Designing a minibinder against an NADPH-dependent FMN reductase

The target is NADPH-dependent FMN reductase from Mammaliicoccus sciuri.

Target sequence: MTNILIILGSATVNSHTLCLGRFIESELNKFDDINVELIDLCELNLPFANPKYHHNPEDYPNKEVQYLVKAVNNADSIILGSPNYHGSYSALLKNALDILNMDNFKNRPVGIISNSGGLRSTEPITQMRLVVRNLLGLAIPNQISTCRSDYSINNETGEVTLISNDIKMRVNNFIGDIVNISQMMNYKDLA

Starting binder sequence: SFSFEPLIGKDAKDLSLEETIEFLEEMKRRAEEDAEDGYSNFDLADYYRLAFYVLKAYEARERR

Here is the predicted structure of the unmutated complex.
């Protein structure tokens, strides 16, 4: 059984980033040997990262942090996703990553996704790769960058739907890479 | 999923060394193609670091 954790850093509910993350979660659920959990950080009231707890994030008194730390420690691999905020990823995601440390990420495969509100951009993923490297995570080469035209919004309900067949096919390849790498890696074998 | 058909009935950890290398090479080739198409900014350093640790994990399993 392979445990995959999706962490999304959109600052808004019902975001395009959440839509992409939910599609990935749905596709992962088609695999018999995969457990997937999705954390949408805007629904999780994390405190600001505190250097007092840097080496022992489990010691935060906050139940939200304890939940996040437990979820990451249970994960064999991680998917990080963020909207494009100023050519970078969100403050919400950065704060979650600052709460966590290298012990949470070391030798775990990491897939990275992003959504831009206008034209397609890979800039936020480039910056997330640097953080993953410093956390000793193993970012996979495949990634998903979406843009506005990949989605449709129902004007009456606000419902966001992923409509791009190219993105759906790319997600299938991205998921395949994560699942196969996760099975090959088993980070505990590197102890 | 379409990307799993070569592994039907087999876990990726049970691939031979040759199959593991072939998978890593195919992953690199697809990432290079995605970068040419504007969907990725493929990072070669991340690929080689990942590939190194995948092969280290393979070696560790073989010693058991």
């Amino acid at each position: 059984m392979t445990n995959i954790l999706i962490i999304l850093g959109s600052a808004t509910v019902n975001s395009h980033t959440l839509c992409l993350g939910r599609f990935i979660e749905s596709e992962l659920n088609k695999f018999d040997d995969i457990n997937v959990e999705l954390i949408d950080l805007c629904e999780l009231n994390l405190p600001f990262a505190n250097p007092k707890y840097h080496h022992n994030p489990e010691d935060y008194p906050n139940k939200e942090v304890q939940y996040l730390v437990k979820a990451v420690n249970n994960a064999d691999s991680i998917i990080l996703g963020s909207p494009n905020y100023h050519g970078s990823y969100s403050a919400l995601l950065k704060n979650a990553l600052d709460i966590l440390n290298m012990d949470n990420f070391k030798n775990r495969p990491v897939g990275i996704i992003s959504n831009s509100g206008g034209l397609r951009s890979t800039e936020p993923i480039t910056q997330m790769r640097l953080v993953v490297r410093n956390l000793l995570g193993l970012a996979i080469p495949n990634q998903i960058s979406t843009c506005r035209s990949d989605y449709s919004i129902n004007n009456e309900t606000g419902e966001v739907t992923l409509i791009s067949n190219d993105i759906k096919m790319r997600v299938n390849n991205f998921i395949g890479d994560i699942v196969n790498i996760s099975q090959m890696m088993n980070y505990k074998d590197l102890a | 999923s379409f990307s799993f058909e070569p592994l039907i009935g087999k876990d990726a950890k049970d691939l031979s060394l040759e199959e593991t290398i072939e998978f890593l090479e195919e992953m690199k080739r697809r990432a290079e193609e995605d970068a040419e198409d504007g969907y990725s900014n493929f990072d070669l350093a991340d690929y080689y670091r990942l590939a190194f640790y995948v092969l280290k994990a393979y070696e560790a399993r073989e010693r058991r």

Every structure and effect described here comes from computer prediction, not from measurement.

What does Phe4→Trp + Gly38→Trp + Asn41→Thr + Val54→Trp do to the starting binder? Its Phe4 rests on target Asn180, Gly38 grazes target Arg120 and Thr122, Asn41 hydrogen-bonds to target Thr126 and Gln143, and Val54, in helix 2, meets target Met184 and Met185.

Result: The modelled interface deteriorates sharply, leaving no reliable placement for the binder. Three tryptophans may add too much bulk. The starting design remains the running best.

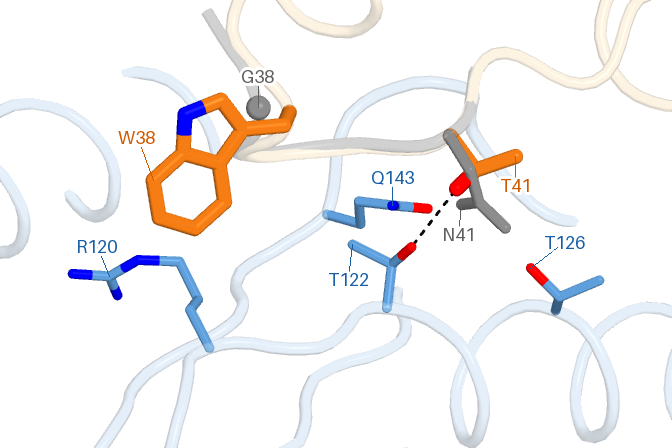
Asn41→Thr and Gly38→Trp near target Arg120, Thr122, Thr126 and Gln143, with old side chains gray, new ones orange and target residues blue. Each close-up shows one of several predicted models, with close polar atoms joined by dashes; the text counts only contacts that most of the models share.

How does Ser40→Gln + Arg49→Tyr + Tyr53→Phe + Ala57→Val fare? Binder loop residue Ser40 touches target Gln143. Along helix 2, Arg49 hydrogen-bonds to the target backbone at Leu136 and Gly137, Tyr53 lies against target Leu138, Met185 and Leu190, and Ala57 meets target Met185.

Result: The calculation strongly disfavors this mutant and cannot position it with confidence. Tyrosine probably cannot reproduce arginine's bonds to the backbone, though any of the four changes could contribute.

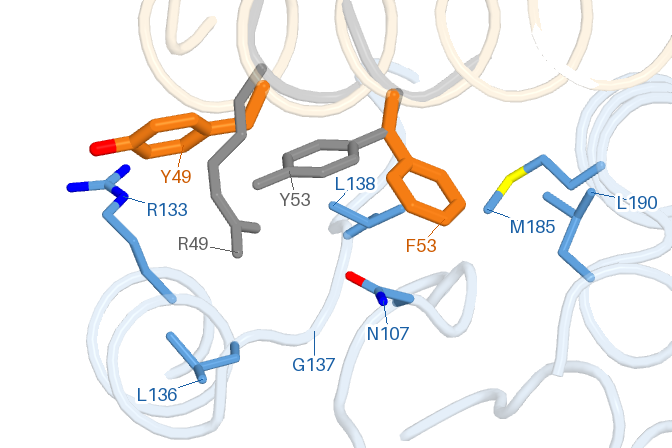
Tyr53→Phe and Arg49→Tyr with target Leu136, Gly137, Leu138 and Met185.

What follows from Leu7→Phe + Arg30→Thr + Arg49→Met + Leu50→Ile? Binder Leu7 touches target Asn180, Arg30 in helix 1 forms a salt bridge with target Asp177, Arg49 holds the target backbone, and Leu50 sits among target Leu138, Ile140 and Ile181.

Result: Predicted binding is reduced. Ile50 keeps the hydrophobic contacts and adds target Ala139, but Phe7 and Thr30 find no stable partner, and Met49 retains only target Leu138. Losing both arginines' polar interactions is a plausible cause.

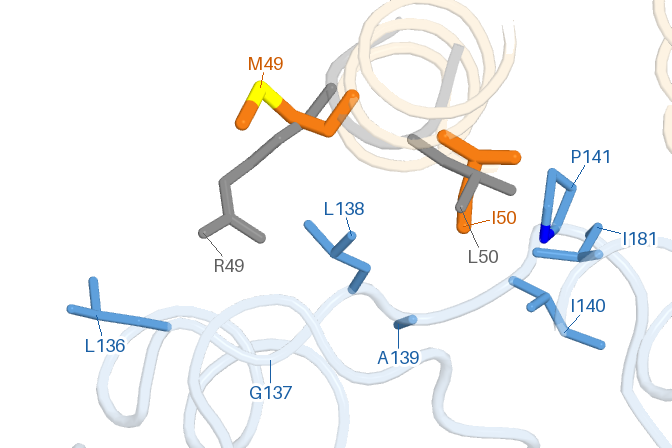
Leu50→Ile and Arg49→Met beside target Leu136 through Pro141 and Ile181.

What about Phe4→Tyr + Thr20→Ser + Asp46→Lys + Leu50→Tyr? In the binder, Phe4 touches target Asn180, Thr20 has no lasting contact, Asp46 pairs with target Arg129 and Arg133, and Leu50 occupies the hydrophobic patch.

Result: This mutant underperforms badly in silico, with no dependable binding mode. Lysine would put positive charge beside two target arginines, and tyrosine may be too large for the place leucine fills.

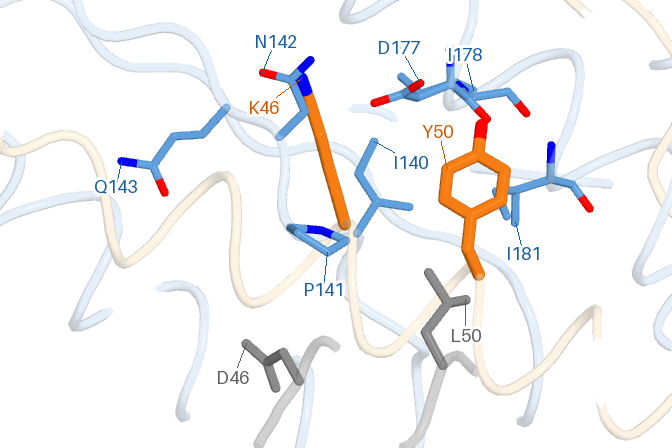
Leu50→Tyr and Asp46→Lys, overlaid on the earlier design's pose, near target Ile140, Pro141, Asp177 and Ile181.

How does the binder respond to Phe23→Leu + Arg30→Leu + Ser40→Tyr + Asn41→Leu? Its Phe23, in helix 1, covers target Asn180, Ile181 and Met184. Arg30 pairs with target Asp177, while Ser40 and Asn41 both reach target Gln143.

Result: The set is predicted to be highly damaging, and no convincing complex emerges. Losing an aromatic ring and a salt bridge together may leave helix 1 poorly anchored.

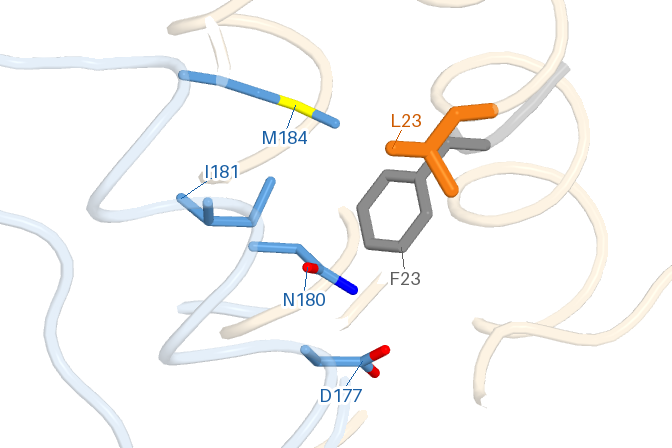
Phe23→Leu, overlaid on the earlier design's pose, with target Asp177, Asn180, Ile181 and Met184.

What happens with Ser3→Tyr + Tyr39→Leu + Asn41→Ile, all in binder loops? Ser3 has no regular partner, Tyr39 leans on target Arg120 and Arg170, and Asn41 touches target Thr122 and bonds to target Thr126 and Gln143.

Result: The modelled interface improves, and all three mutations enter the running best. Tyr3 brushes target Asn173 and Gly176, while Leu39 and Ile41 make no consistent contact. Binder Asp43 gains a salt bridge with target Arg129, but binder Asp34 loses one with target Arg170. These contacts do not explain the gain, though Asn41's hydrogen bonds appear dispensable.

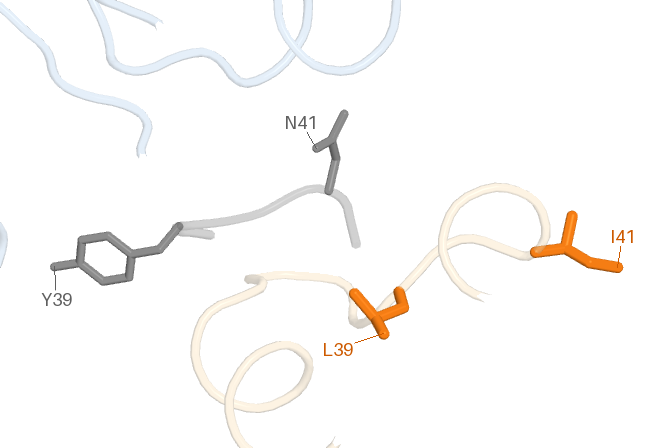
Tyr39→Leu and Asn41→Ile, with the old binder overlaid on the new pose and no target residue near enough to draw.

Where does Phe42→Trp + Leu50→Tyr + Ala57→Leu lead? Binder Phe42 now only skims target Arg133, Leu50 contacts target Leu138, Ile140 and Ile181, and Ala57 faces target Met185.

Result: Predicted binding falls steeply, and the binder's position becomes uncertain. Every change adds bulk. Tyr50 and a larger residue at 57 have each appeared in a poor mutant before, suggesting little spare room under helix 2.

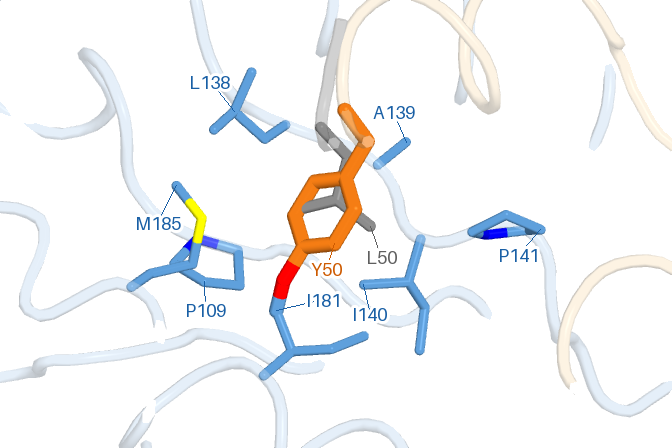
Leu50→Tyr among target Leu138, Ile140, Pro141, Ile181 and Met185.

What is the effect of Leu24→Tyr + Met27→Phe + Phe42→Trp? In binder helix 1, Leu24 grazes target Ile181 and Met27 lies against target Pro141, Asp177 and Ile181. Phe42 lightly touches target Arg133.

Result: The mutant is heavily disfavored by the calculation, which finds no trustworthy pose. Rigid rings may crowd target Ile181, although Trp42, shared with the previous mutant, could also be responsible.

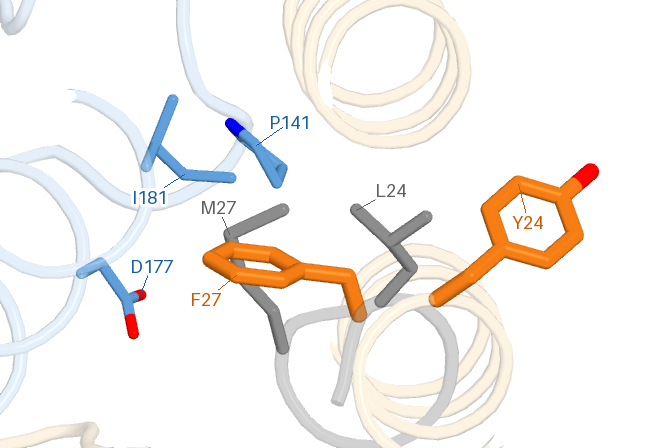
Met27→Phe and Leu24→Tyr, overlaid on the earlier design's pose, with target Pro141, Asp177 and Ile181.

How does Tyr3→Arg + Asp11→Gln + Arg49→Phe compare with the running best? Binder Tyr3 brushes target Asn173 and Gly176, Asp11 sits near the similarly charged target Asp33, and Arg49 bonds to the backbone of target Leu136 and Gly137.

Result: It underperforms in silico. Arg3 and Gln11 have no settled contacts, Phe49 touches only target Leu138, and binder Asp43 loses its bridge to target Arg129. Binder Asp34 regains target Arg170, but any benefit from that or from relieving the repulsion seems outweighed, perhaps by the lost backbone bonds.

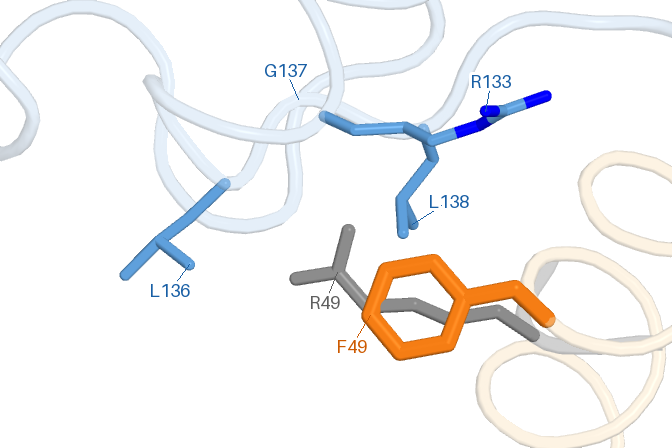
Arg49→Phe with target Arg133, Leu136, Gly137 and Leu138.

What comes of Lys13→Arg + Tyr47→Phe + Val54→Ala? Binder Lys13 just reaches target Gln183, Tyr47 rests on target Pro141, and Val54 meets target Met184 and Met185.

Result: The modelled interface deteriorates. Arg13 settles against target Gln183 and Phe47 keeps target Pro141, but Ala54 scarcely reaches target Met185, and binder Ala12 loses its backbone hydrogen bond to target Gln183. Thinner packing on the methionines is a likely cost. Given the earlier Trp54 mutant, this position may need a medium-sized side chain.

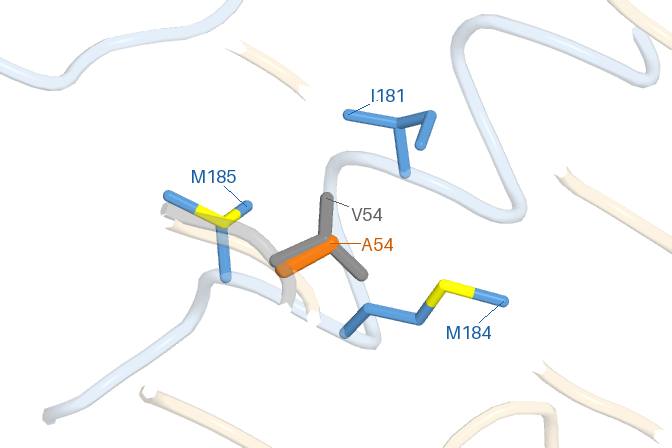
Val54→Ala with target Ile181, Met184 and Met185.

What does the calculation make of Asp11→Leu + Ala12→His + Arg30→Gln + Lys56→Pro? Binder Asp11 neighbors target Asp33, and Ala12 touches target Asn180 and Met184 while its backbone bonds to target Gln183. Arg30 pairs with target Asp177, and Lys56 grazes target Leu190.

Result: The combination is predicted to be severely damaging, with no credible docked arrangement. Proline may disrupt helix 2, and neutral glutamine cannot preserve the salt bridge.

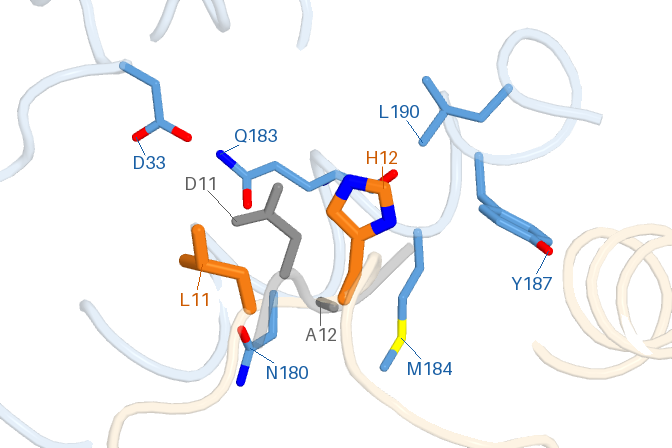
Ala12→His and Asp11→Leu near target Asp33, Asn180, Gln183 and Met184.

How does Ala12→Pro + Lys13→Arg + Met27→Leu + Ser40→Ile turn out? Binder Ala12 and Lys13 lie by target Gln183, Met27 contacts target Pro141, Asp177 and Ile181, and Ser40 currently has no stable partner.

Result: Predicted binding is improved, and this mutant becomes the running best. Pro12 rests on target Asn180 and Gln183. Arg13 forms a salt bridge with target Asp33 and a hydrogen bond with target Thr2. Leu27 keeps target Pro141 and Asp177, and Ile40 reaches target Gln143. Elsewhere, binder Leu15 and Thr20 meet target Met184, binder Asp34 recovers target Arg170, and binder Asp11 no longer crowds target Asp33. Arg13 also appeared in a poorer mutant without its salt bridge, so proline may help by shaping the loop that presents it.

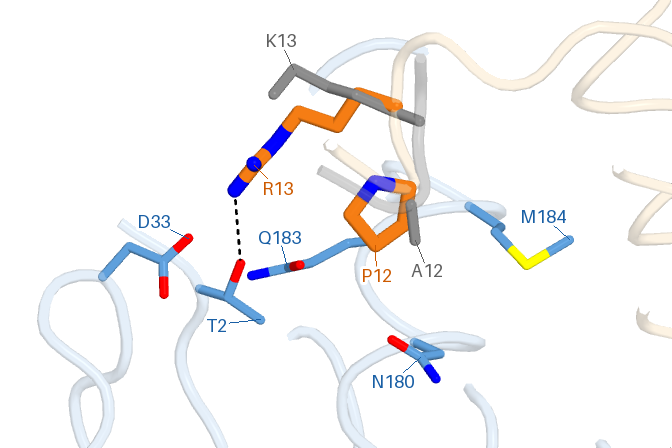
Ala12→Pro and Lys13→Arg with target Thr2, Asp33, Asn180, Gln183 and Met184.

What changes with Phe2→Met + Phe42→Pro + Ala45→Val? Binder Phe2 now lies on target Asn180 and Phe42 on target Pro141, while Ala45, in helix 2, makes no lasting contact.

Result: This mutant underperforms by a wide margin in silico. Met2 moves to target Asn172 and Asn173, and Val45 touches target Arg133. Pro42 has no partner, however, and binder Leu27 and Leu50 lose target Pro141 and Leu138, respectively. The new contacts apparently cannot make up for looser central packing.

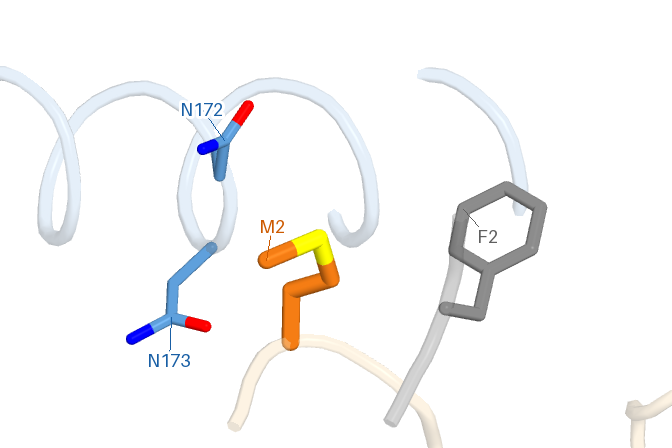
Phe2→Met, with the old binder overlaid on the new pose, beside target Asn172 and Asn173.

How does Phe2→Gly + Arg30→Asn + Tyr47→Phe perform? Binder Phe2 covers target Asn180, Arg30 pairs with target Asp177, and Tyr47 touches target Pro141.

Result: Predicted binding is greatly reduced, and the model cannot settle on a pose. Glycine removes the ring's packing, and asparagine lacks arginine's reach and charge. Every mutant that replaces Arg30 has fared worse, which suggests its salt bridge matters, though it never changed alone.

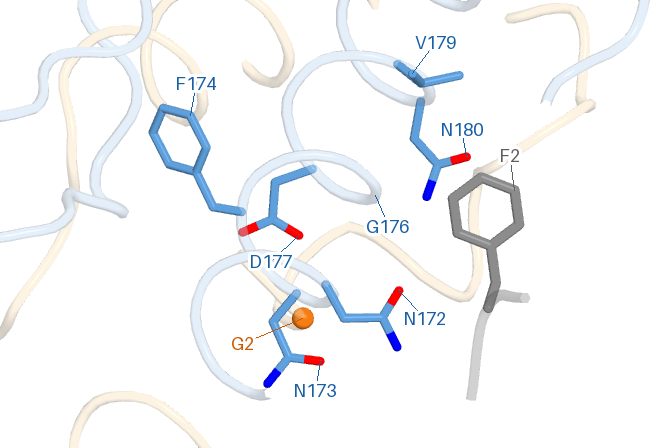
Phe2→Gly, overlaid on the earlier design's pose, near target Asn173, Gly176, Asp177 and Asn180.

What does Asp14→Glu + Glu22→Leu + Phe23→Tyr + Ala45→Glu bring? Binder Phe23 lies against target Asn180, Ile181 and Met184, and the other three have no regular target contact.

Result: The mutant is favored by the calculation and takes over as the running best. Tyr23 keeps target Met184 and hydrogen-bonds to target Asp177, while Glu45 forms a salt bridge with target Arg133. Glu14 and Leu22 remain without partners, and binder Leu27 and Tyr47 lose target Pro141. The two new polar interactions probably account for the gain, since a hydroxyl suits aspartate and a carboxylate suits arginine, but neither is tested separately.

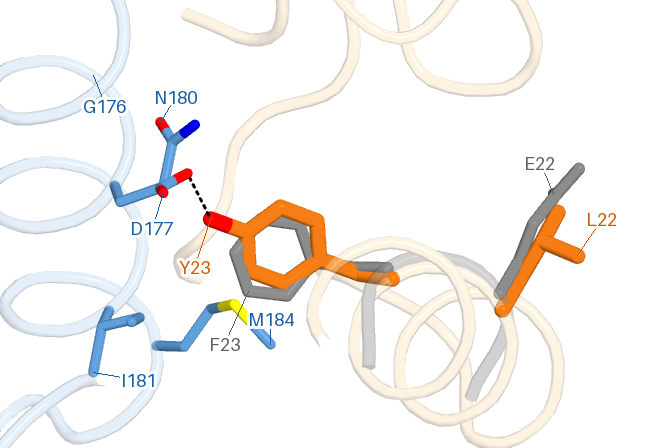
Phe23→Tyr and Glu22→Leu with target Asp177, Asn180, Ile181 and Met184.

What is the outcome of Ser1→Gln + Lys28→Glu + Tyr53→Glu? The backbone of binder Ser1 hydrogen-bonds to target Asn180, Lys28 has no stable partner, and Tyr53 spans target Asn107, Leu138 and Met185.

Result: The modelled interface deteriorates markedly, and the binder shifts. Gln1 and Glu28 make no consistent contact, Glu53 retains only target Leu138, and binder Phe2, Leu15 and Leu27 all lose packing. A charged carboxylate is probably a poor substitute for a ring on this largely hydrophobic surface.

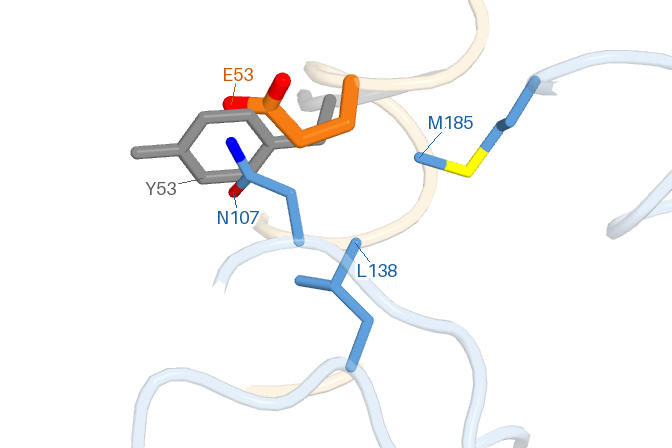
Tyr53→Glu with target Asn107, Leu138 and Met185.

The best design overall carries Ser3→Tyr + Tyr39→Leu + Asn41→Ile, then Ala12→Pro + Lys13→Arg + Met27→Leu + Ser40→Ile, then Asp14→Glu + Glu22→Leu + Phe23→Tyr + Ala45→Glu. It far outperforms the starting design in silico, and its interface is predicted with confidence.

Final binder sequence: SFYFEPLIGKDPRELSLEETILYLEELKRRAEEDAEDGLIIFDLEDYYRLAFYVLKAYEARERR

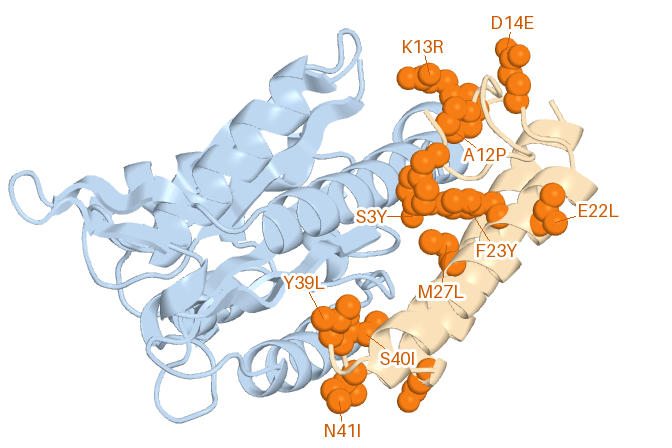
The whole final complex, with the target pale blue, the binder pale orange and side chains that differ from the start as orange spheres.

So what does this target want? The predictions favor a closely fitted hydrophobic center over target Leu138, Ile140, Ile181, Met184 and Met185. The binder supplies it with aliphatic Leu15, Leu27, Leu50 and Val54, small Ala57, and aromatic Tyr23 and Tyr53. Binder Phe2 and Pro12 cover target Asn180, and Phe42 covers target Pro141.

Around that center, the predictions favor complementary polar groups. Target Asp177 takes binder Arg30 and hydrogen bonds from Tyr3 and Tyr23, and target Asp33 takes binder Arg13. Target Arg129 and Arg133 suit the acidic binder cluster of Asp43, Glu45 and Asp46, while target Arg170 pairs with binder Asp34. Every mutant replacing binder Arg49 fares worse, although in the final model it lies against the like-charged target Arg133, so its role is uncertain.

The calculations argue against large rings at binder positions 27, 50 and 54, shrinking Val54, enlarging Ala57, removing Arg30, and placing a positive charge at 46 or a negative one at 53. Because mutations always came in groups, each of these preferences is an inference.